# Antibody variants against an Enterococcus ArsR-family regulator

The target is an ArsR-family transcriptional regulator from Enterococcus, or possibly one domain of it.

Target sequence: MDKKTLTSFRECIPVFQALLDPHRQDIVALLSEKGRLTVKEIVAASPLSRSAISHHLQTLKTVGIVSATKIGTEQFYQLHLTDATKQLKLLVANLEEELEL

Starting antibody Fv, numbered sequentially along each chain: VH: EVQLQESGPSLVKPSQTLSLTCSVTGVSNRLKFYNWIRKFPGNKFEYMGYILDEEIADYNPSLKSRISFTRDTSKNQFYLKLNSVTTEDTATYYCAINSLHIWGAGTTVTVSS VL: DVVMTQSPVSLPVSLGDQASISCRSSQSLNDGGGESSLHWFLQKPGQSPKLLIYKASNRFSGVPDRFSGSGSGTDFTFKISRVEAEDLGVYFCFQRDGDVYTFGGGTKLEIK

Computed backbone of the complex, before any changes:
């Protein structure tokens, strides 16, 4: 494996780690289906406590899978897949280059 | 067979923007790294960066905010712009794909008053 | 930045001789999978650079088997078993660490 390919794989690790948890997968799926939601709305759609949901959202936000937007007095969360998609595209492009050789 | 060809002006005045085109043939629709490299007098090569698609490009930090890459998929072309050139930007400019597997022939650009 | 150092700067040879070129890197280029991210290309006057060897020892498509590469870590060697007139030009090693490629200073292969 070329060194640049290994680097691109390692840069994807935070994204993979954030998505290993089934509860975070469920939050991503919910936001994909519904668009943007408040923490309250996400909690209402989940068996988890508000504090657990807030922790999961912060984990997803730190990695760049979701973003938060304040509208009036309310905090909304939505998918922000640009950074994750970019990292994955780089990894795929590097892997395909090695397969061509 | 993949072929690349650089084109653009051979002479640019200091403080102007250098604009170059790389025309590509024989490449599949798969994602490819499209790179720009330049060779200074004295056989010194400098990597300038790459573009992968319209949203993904990365640049050598040494060129920072002076440089940008774009592409036109319908024409199979990708482009370099280098702002605020000086005589130190005089070089032969090459485009190349992937890990510099295939290179163009290069185009020589002189920056002079 | 990873510094690449080539030697010699100029290598005069007779046709049919073996040629040997050294490249050293300031950091290990090992990839952890048993290969090294060190590559070689040739540029003849007025022509595009041509990749010869990738990952230290693999010949690129269409490259004659008289060209070979070896080495690992920080020390690499490029060899031509029998130099032909078409082999004359300047040979460069290069590597990529992160997003920046760095290049050796070149070795000019020329006739004695």
């Amino acid at each position: 494996m070329d060194k640049k390919t290994l680097t691109s794989f390692r840069e994807c690790i935070p994204v993979f780690q954030a998505l290993l948890d089934p509860h975070r997968q469920d939050i991503v799926a919910l936001l994909s289906e519904k668009g943007r939601l408040t923490v309250k709305e996400i909690v209402a759609a989940s068996p988890l406590s508000r504090s657990a949901i807030s922790h999961h959202l912060q984990t997803l936000k730190t990695v760049g899978i979701v973003s938060a937007t304040k509208i009036g007095t309310e905090q909304f969360y939505q998918l922000h897949l640009t950074d994750a998609t970019k990292q994955l595209k780089l990894l795929v492009a590097n892997l395909e280059e090695e397969l061509e050789l | 067979e993949v072929q690349l060809q650089e084109s653009g002006p051979s002479l640019v005045k200091p403080s102007q923007t250098l604009s170059l085109t790389c025309s590509v043939t024989g490449v599949s629709n798969r994602l490819k790294f499209y790179n720009w490299i330049r060779k200074f007098p004295g056989n010194k090569f400098e990597y300038m960066g790459y573009i992968l698609d319209e949203e993904i490009a990365d640049y050598n930090p040494s060129l920072k905010s002076r440089i940008s890459f774009t592409r036109d998929t319908s024409k199979n072309q990708f482009y370099l712009k280098l702002n605020s050139v000086t005589t130190e930007d005089t070089a032969t400019y090459y485009c190349a794909i992937n890990s510099l597997h295939i290179w163009g022939a290069g185009t020589t650009v002189t920056v002079s008053s | 930045d990873v510094v690449m150092t080539q030697s010699p700067v100029s290598l005069p040879v007779s046709l049919g001789d073996q040629a040997s070129i050294s490249c050293r890197s300031s950091q290990s280029l090992n990839d952890g999978g048993g290969e090294s991210s060190l590559h070689w290309f040739l540029q003849k006057p007025g022509q595009s650079p041509k990749l010869l060897i990738y990952k230290a020892s693999n010949r690129f498509s269409g490259v004659p088997d008289r060209f070979s590469g070896s080495g690992s870590g920080t020390d690499f060697t490029f060899k031509i078993s029998r130099v032909e007139a078409e082999d004359l030009g300047v040979y460069f090693c290069f590597q990529r660490d992160g997003d920046v490629y760095t290049f050796g200073g070149g070795t000019k292969l020329e006739i004695k």

All structures here were predicted, and every verdict on binding was computed from them rather than measured.

## Loops facing the target's two ends

With heavy p.Lys32Gln and light p.Ser37Met/p.Lys55Asn/p.Phe60Val, the binder was predicted to hold the target less tightly. Heavy Lys32 had formed a salt bridge with target Glu100, which neutral glutamine cannot do. Light Ser37 had grazed target Asp2 and Lys3, while light Lys55 and Phe60 had rested against target Asp2 and Leu101, respectively. The variant could not be placed reliably, so its new contacts were unknown, and the starting Fv remained the working design.

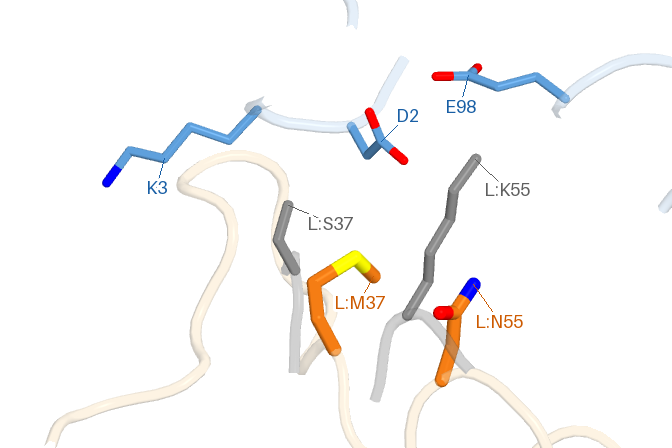
Light p.Ser37Met/p.Lys55Asn near target Asp2, Lys3 and Glu98, with old side chains gray, new ones orange and target residues blue. Each close-up shows one of several predicted models, with close polar atoms joined by dashes; a bond that most other predictions lack is treated as absent in the text.

Under light p.Tyr54Gln, predicted binding stayed put. This framework tyrosine had lain against target Leu101, which glutamine only brushed. Elsewhere, heavy Leu31 gained a backbone hydrogen bond to target Glu96, and light Asp97 lost its salt bridge with target Lys3. The ring seemed dispensable, but the swap was not kept.

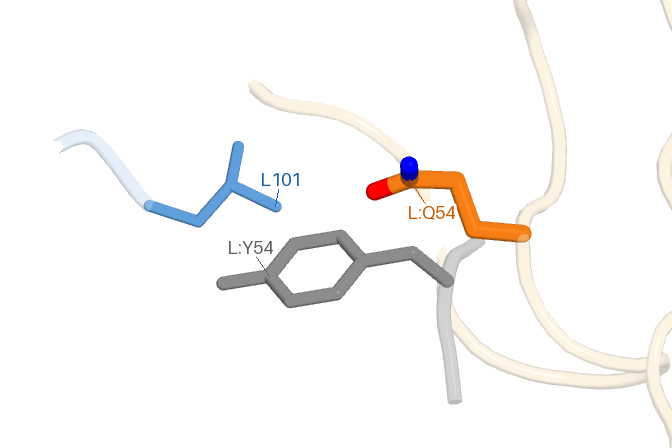
Light p.Tyr54Gln beside target Leu101.

The computed effect of heavy p.Asp53Phe and light p.Asp31Ser/p.Ser37Asp/p.Phe60Asp was a large reduction in binding. Heavy Asp53 had paired with target Lys89, and light Asp31 had touched target Met1. The swaps removed that charge pair and put acids where the light chain had met target Asp2 and Leu101. Any of these could have hurt, and no dependable structure emerged to tell them apart.

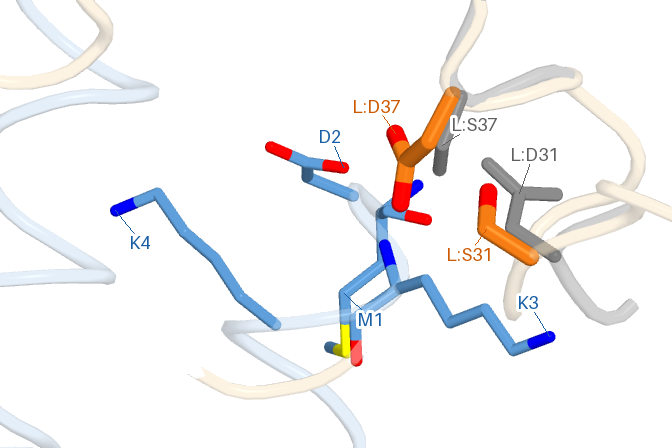
Light p.Asp31Ser/p.Ser37Asp, laid onto the earlier design's pose, with target Met1, Asp2, Lys3 and Lys4.

With light p.Arg96Glu, the modelled binder gripped far less tightly. This CDR-L3 arginine had sat against target Lys4 despite their shared positive charge, so an acid might have looked a better partner. Yet the variant found no convincing placement. Target Asp2 and Glu97 also belong to this site, and the surroundings may have been more acidic than one neighbour suggested.

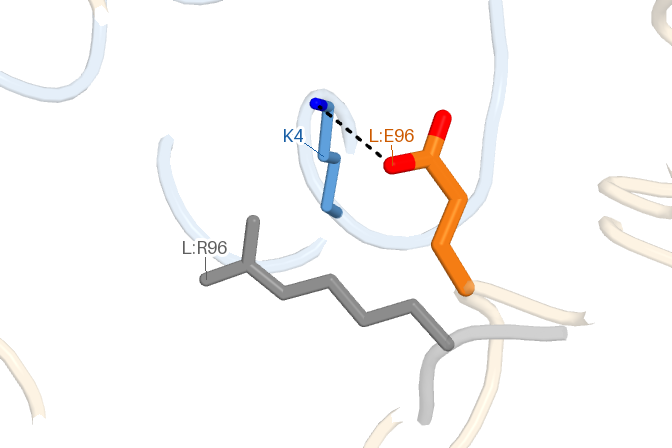
Light p.Arg96Glu beside target Lys4.

## The heavy-chain loops and their light-chain neighbours

Predicted binding went down with heavy p.Arg30Thr/p.Lys32Gln/p.Tyr50Leu/p.Ile56Leu. In CDR-H1, Arg30 had skimmed target Glu96 and Glu100, and Lys32 had paired with the latter. In CDR-H2, Tyr50 had grazed target Leu90, and Ile56 had leaned on target Lys86 and Lys89. Removing positive charge beside an acidic patch was a plausible cost, though the new arrangement was too uncertain to confirm it.

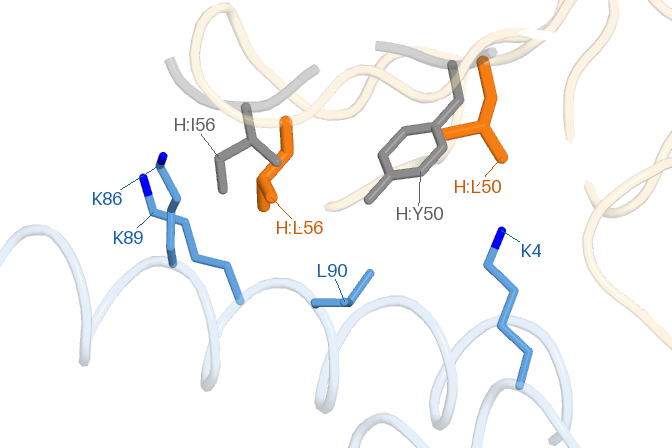
Heavy p.Tyr50Leu/p.Ile56Leu with target Lys4, Lys86, Lys89 and Leu90.

For heavy p.Ile56Gln and light p.Asp31Glu/p.Phe60Leu/p.Asp97Ser, the predicted effect was a reduction in binding. Heavy position 56 turned polar beside the target lysines' hydrocarbon stems, and light position 97 lost the charge that had engaged target Lys3. The light-chain side chain at target Met1 grew, and the one at target Leu101 shrank. Without a trustworthy model, no single swap could be blamed.

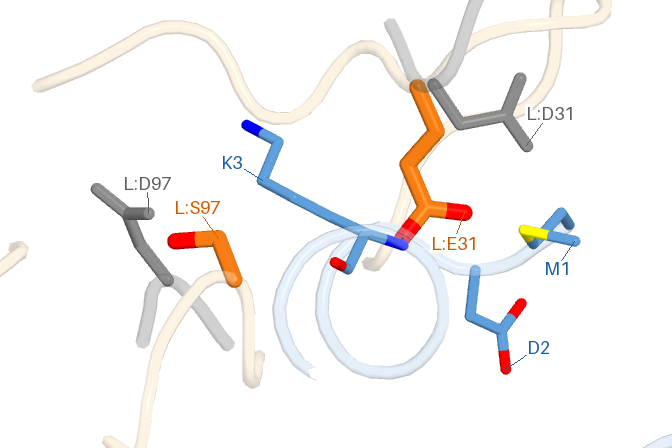
Light p.Asp31Glu/p.Asp97Ser near target Met1, Asp2 and Lys3.

With heavy p.Leu31Arg/p.Asp53Asn and light p.Ser37Asn/p.Tyr101Leu, the binder was expected to attach less tightly. Heavy Leu31 and Asp53 had both met target Lys89, whereas the two light residues had only skirted the target's N-terminus. Adding a positive charge and removing a negative one beside that lysine may have been unfavorable, but the new contacts were unresolved. The working design was still the starting Fv.

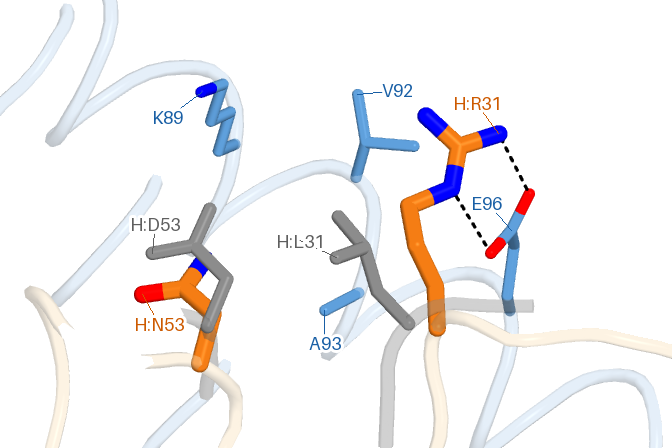
Heavy p.Leu31Arg/p.Asp53Asn with target Lys89, Val92, Ala93 and Glu96.

## Around target Leu101

With heavy p.His101Thr, computed binding held level. The CDR-H3 histidine had nestled against target Glu97 and Leu101, and the smaller threonine scarcely reached either. That packing apparently contributed little, and the working design went unchanged.

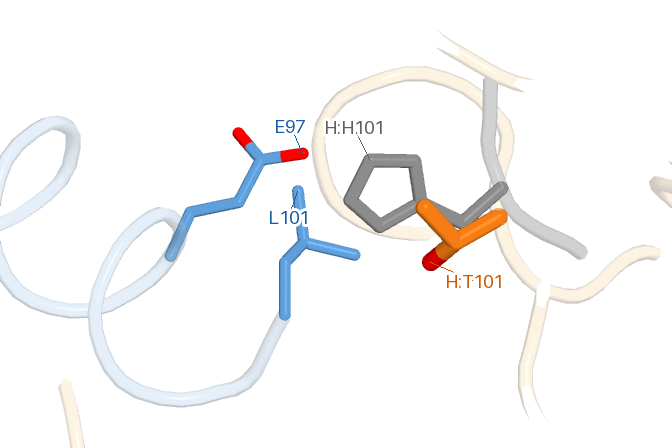
Heavy p.His101Thr beside target Glu97 and Leu101.

The effect of light p.Tyr54Leu on predicted binding was neutral. Unlike tyrosine, leucine made no lasting contact with target Leu101 or any other target residue. Together with the glutamine variant, this suggested a tolerant position. Tyrosine stayed.

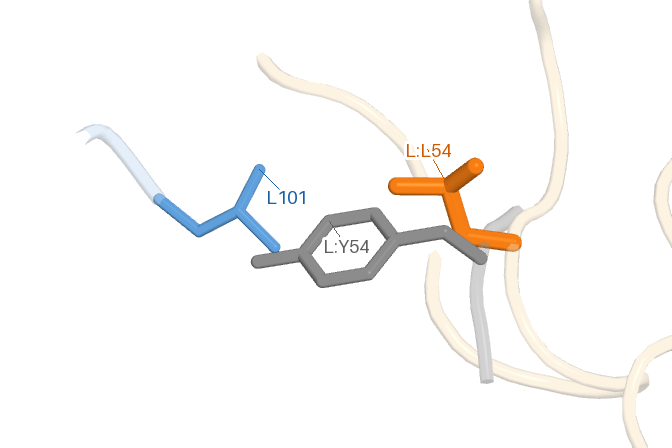
Light p.Tyr54Leu beside target Leu101.

## The helix from target Lys89 to Asn94

With heavy p.Asp53Ser, the binder was predicted to bind far less tightly. Serine is too short and lacks the charge to replace the salt bridge with target Lys89, and the complex no longer took a well-defined shape. Because this swap came alone, it implicated heavy Asp53 as an anchor.

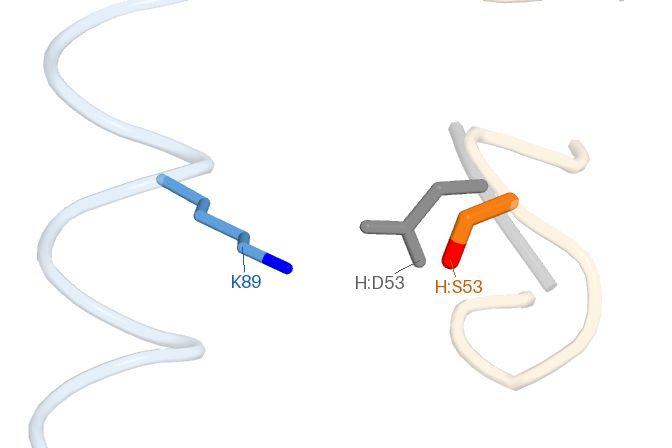
Heavy p.Asp53Ser, laid onto the earlier design's pose, beside target Lys89.

Modelled binding fell steeply with heavy p.Phe33Asn. The CDR-H1 ring had covered target Leu90, Ala93 and Asn94, and the variant had no reliable placement. A small polar amide probably could not shield this largely nonpolar stretch of helix.

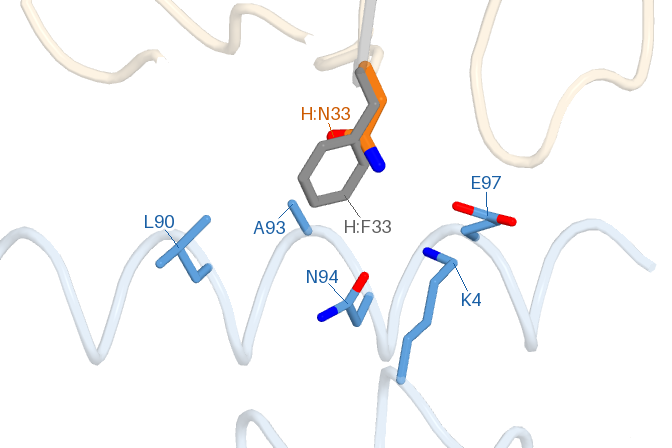
Heavy p.Phe33Asn, laid onto the earlier design's pose, with target Leu90, Ala93, Asn94 and Glu97.

## CDR-L1 and the target's N-terminus

The predicted effect of light p.Asp31Tyr was an improvement in binding. Aspartate had touched target Met1, whereas tyrosine lay against target Lys3 in the N-terminal helix. A broad ring suits a lysine's long stem, which may have outweighed the loss of packing between heavy Leu52 and target Ala93. This variant became the working design.

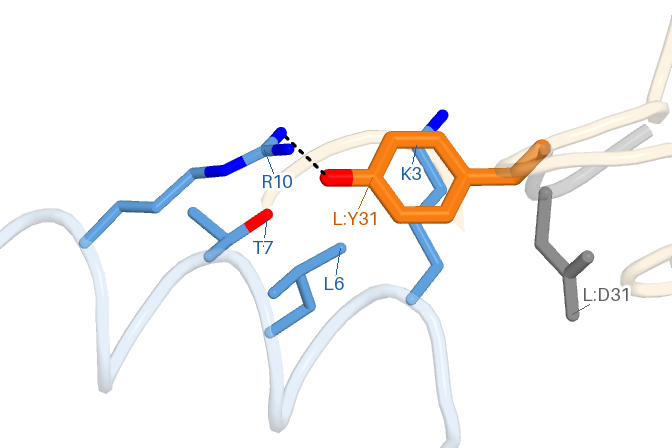
Light p.Asp31Tyr with target Lys3, Leu6, Thr7 and Arg10, the old binder laid onto the new pose.

With heavy p.Asn98Ser and light p.Tyr31Asn/p.Phe60Asp/p.Asp97Tyr, the binder appeared in the prediction to hold less tightly. Heavy Ser98 gave up asparagine's packing with target Glu97 and its hydrogen bond to target Glu100. In the light chain, Asn31 met target Met1 instead of Lys3, Asp60 left target Leu101, and Tyr97 could not keep the salt bridge with target Lys3. Some heavy-chain packing was gained and some lost. Loosening both ends of the site probably cost more than was recovered, and the variant was dropped.

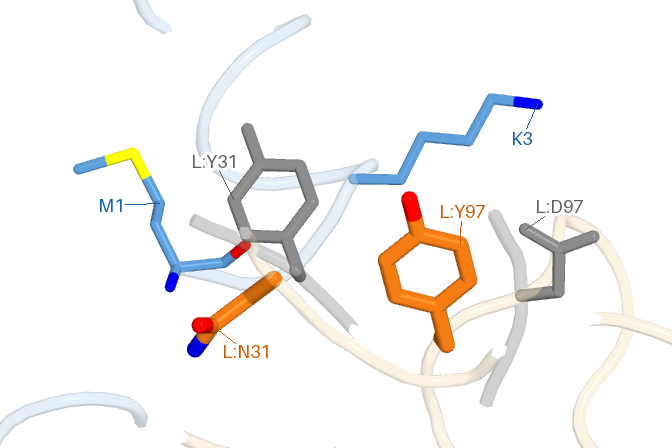
Light p.Tyr31Asn/p.Asp97Tyr with target Met1 and Lys3, the old binder laid onto the new pose.

Computed binding went up with light p.Gly34Ala. Glycine had made no steady contact, but alanine's methyl group reached target Asp2. Neighbouring light Glu35 gained hydrogen bonds to the backbone of target Met1, and light Lys55 formed a salt bridge with target Glu98. Alanine is less flexible than glycine and may have settled the loop. The swap joined light Tyr31 in the working design.

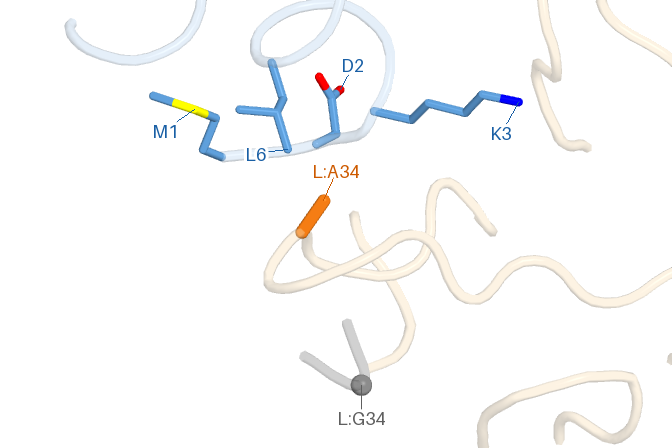
Light p.Gly34Ala with target Met1, Asp2, Lys3 and Leu6, the old binder laid onto the new pose.

The effect of heavy p.Asn29Leu/p.Leu52Val and light p.Tyr31Lys/p.Lys55Asn was a reduction in predicted binding. Light Tyr31 had by then lain along target Lys3 and Leu6 and hydrogen-bonded to target Arg10. Lysine held none of these, perhaps repelled by their positive charges. Heavy Leu29 lost the hydrogen bond to target Glu96, heavy Val52 retreated from target Lys89 and Leu90, and light Asn55 lost the bridge to target Glu98. Light Ala34 newly touched target Lys3, but the variant was set aside.

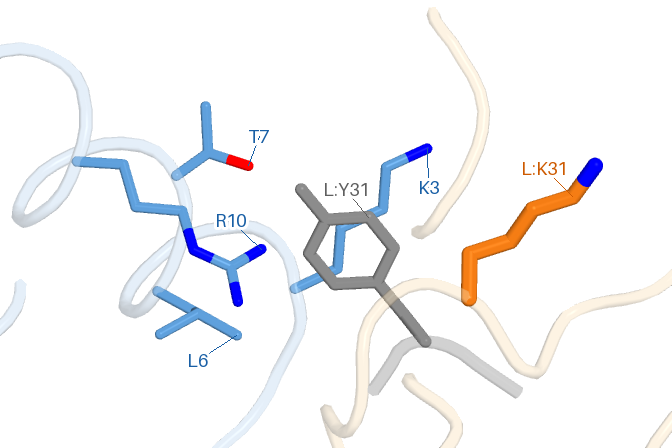
Light p.Tyr31Lys with target Lys3, Leu6, Thr7 and Arg10.

With heavy p.Asn29Gly/p.Asp53Glu/p.Ile56Pro and light p.Tyr31Ile, the binder was computed to bind far less tightly. Heavy Glu53 kept the salt bridge with target Lys89, but heavy Pro56 touched only target Lys86, and heavy Gly29 let go of target Glu96. Light Ile31 retained just target Lys3. Despite new light-chain hydrogen bonds, heavy Lys32 and His101 also lost their partners. Keeping the acid at heavy position 53 was evidently not enough amid these changes, and none was carried forward.

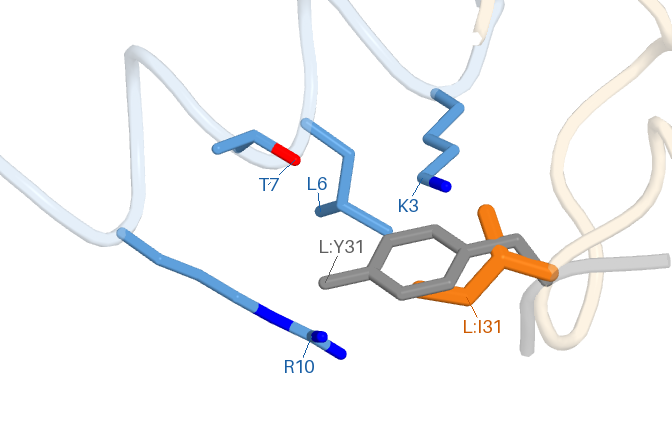
Light p.Tyr31Ile with target Lys3, Leu6, Thr7 and Arg10.

## The loops along the target's C-terminal helix

With heavy p.Glu55Gly/p.Ser99Ala/p.His101Thr and light p.Gly32Pro, predicted binding rose. Heavy Ala99 lost serine's side-chain hydrogen bond to target Glu97 but kept the backbone one, and it fitted against target Glu97 and Leu101. Heavy Thr101 only grazed target Leu101, light Pro32 brushed target Leu6, and heavy position 55 stayed out of contact. Among other shifts, heavy Phe33 reached target Glu97, and light Tyr31 lost its bond to target Arg10. Since heavy p.His101Thr alone had been neutral, alanine's fit or proline's rigidity may have helped, though neither was isolated. All four swaps entered the working design.

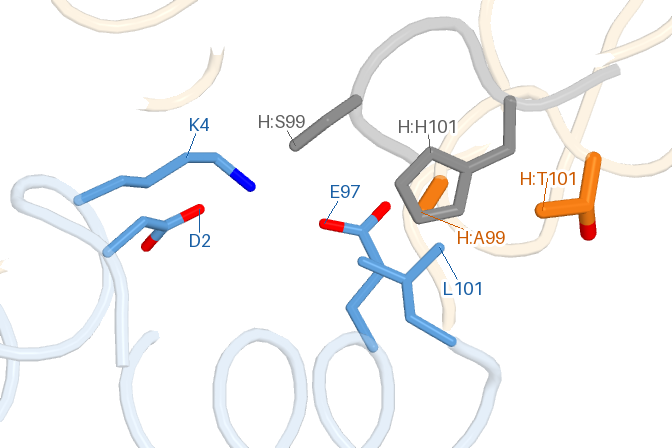
Heavy p.Ser99Ala/p.His101Thr with target Asp2, Lys4, Glu97 and Leu101.

The modelled effect of heavy p.Leu31Phe was a large reduction in binding. Leucine had fitted against target Lys89 and Val92, while phenylalanine merely brushed target Glu100. Heavy Lys32 gained contacts with target Ala93 and Glu96, but heavy Leu52 left target Lys89 and Leu90, and heavy Asp53 lost its salt bridge. The bulkier ring seemed to have displaced the heavy chain from its anchor, so leucine stayed.

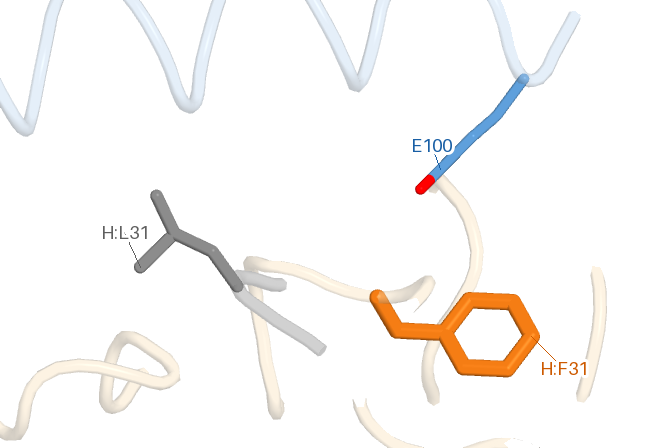
Heavy p.Leu31Phe with target Glu100, the old binder laid onto the new pose.

## The whole interface

The best design carried heavy p.Glu55Gly/p.Ser99Ala/p.His101Thr and light p.Asp31Tyr/p.Gly32Pro/p.Gly34Ala. It was predicted to bind far better than the starting Fv, with moderate confidence in the modelled interface.

Its sequence: VH: EVQLQESGPSLVKPSQTLSLTCSVTGVSNRLKFYNWIRKFPGNKFEYMGYILDEGIADYNPSLKSRISFTRDTSKNQFYLKLNSVTTEDTATYYCAINALTIWGAGTTVTVSS VL: DVVMTQSPVSLPVSLGDQASISCRSSQSLNYPGAESSLHWFLQKPGQSPKLLIYKASNRFSGVPDRFSGSGSGTDFTFKISRVEAEDLGVYFCFQRDGDVYTFGGGTKLEIK

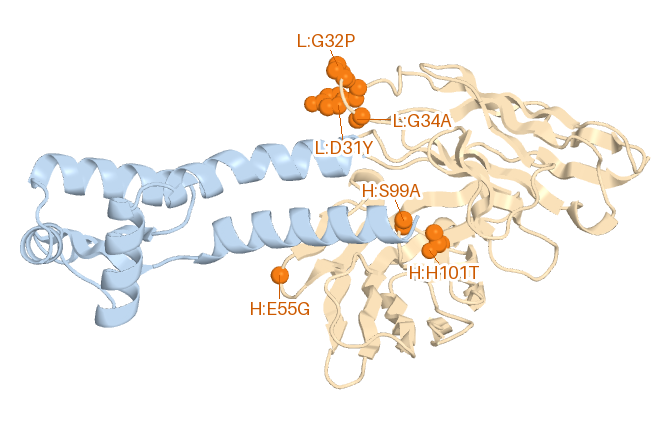
The whole final complex, with the target pale blue, the binder pale orange and side chains that differ from the start as orange spheres.

On the target's C-terminal helix, the predictions favored aspartate at heavy 53 to pair with target Lys89, a large nonpolar ring at heavy 33 over target Leu90 and Ala93, and leucine rather than a bulkier ring at heavy 31. Heavy Leu52, Ile56 and a small residue at heavy 99 completed the packing, though they were changed only in groups.

At the target's N-terminus, the predictions favored tyrosine at light 31 along target Lys3, Leu6 and Thr7, and alanine at light 34 against target Asp2 and Lys3. They also favored keeping light Arg96, which in the final model formed salt bridges with target Asp2 and Glu97. Light 54 and heavy 101 tolerated smaller side chains.

The predictions argued against small polar residues at heavy 33 or 53, extra bulk at heavy 31, and reversing the charge at light 96 on the evidence of one neighbouring lysine.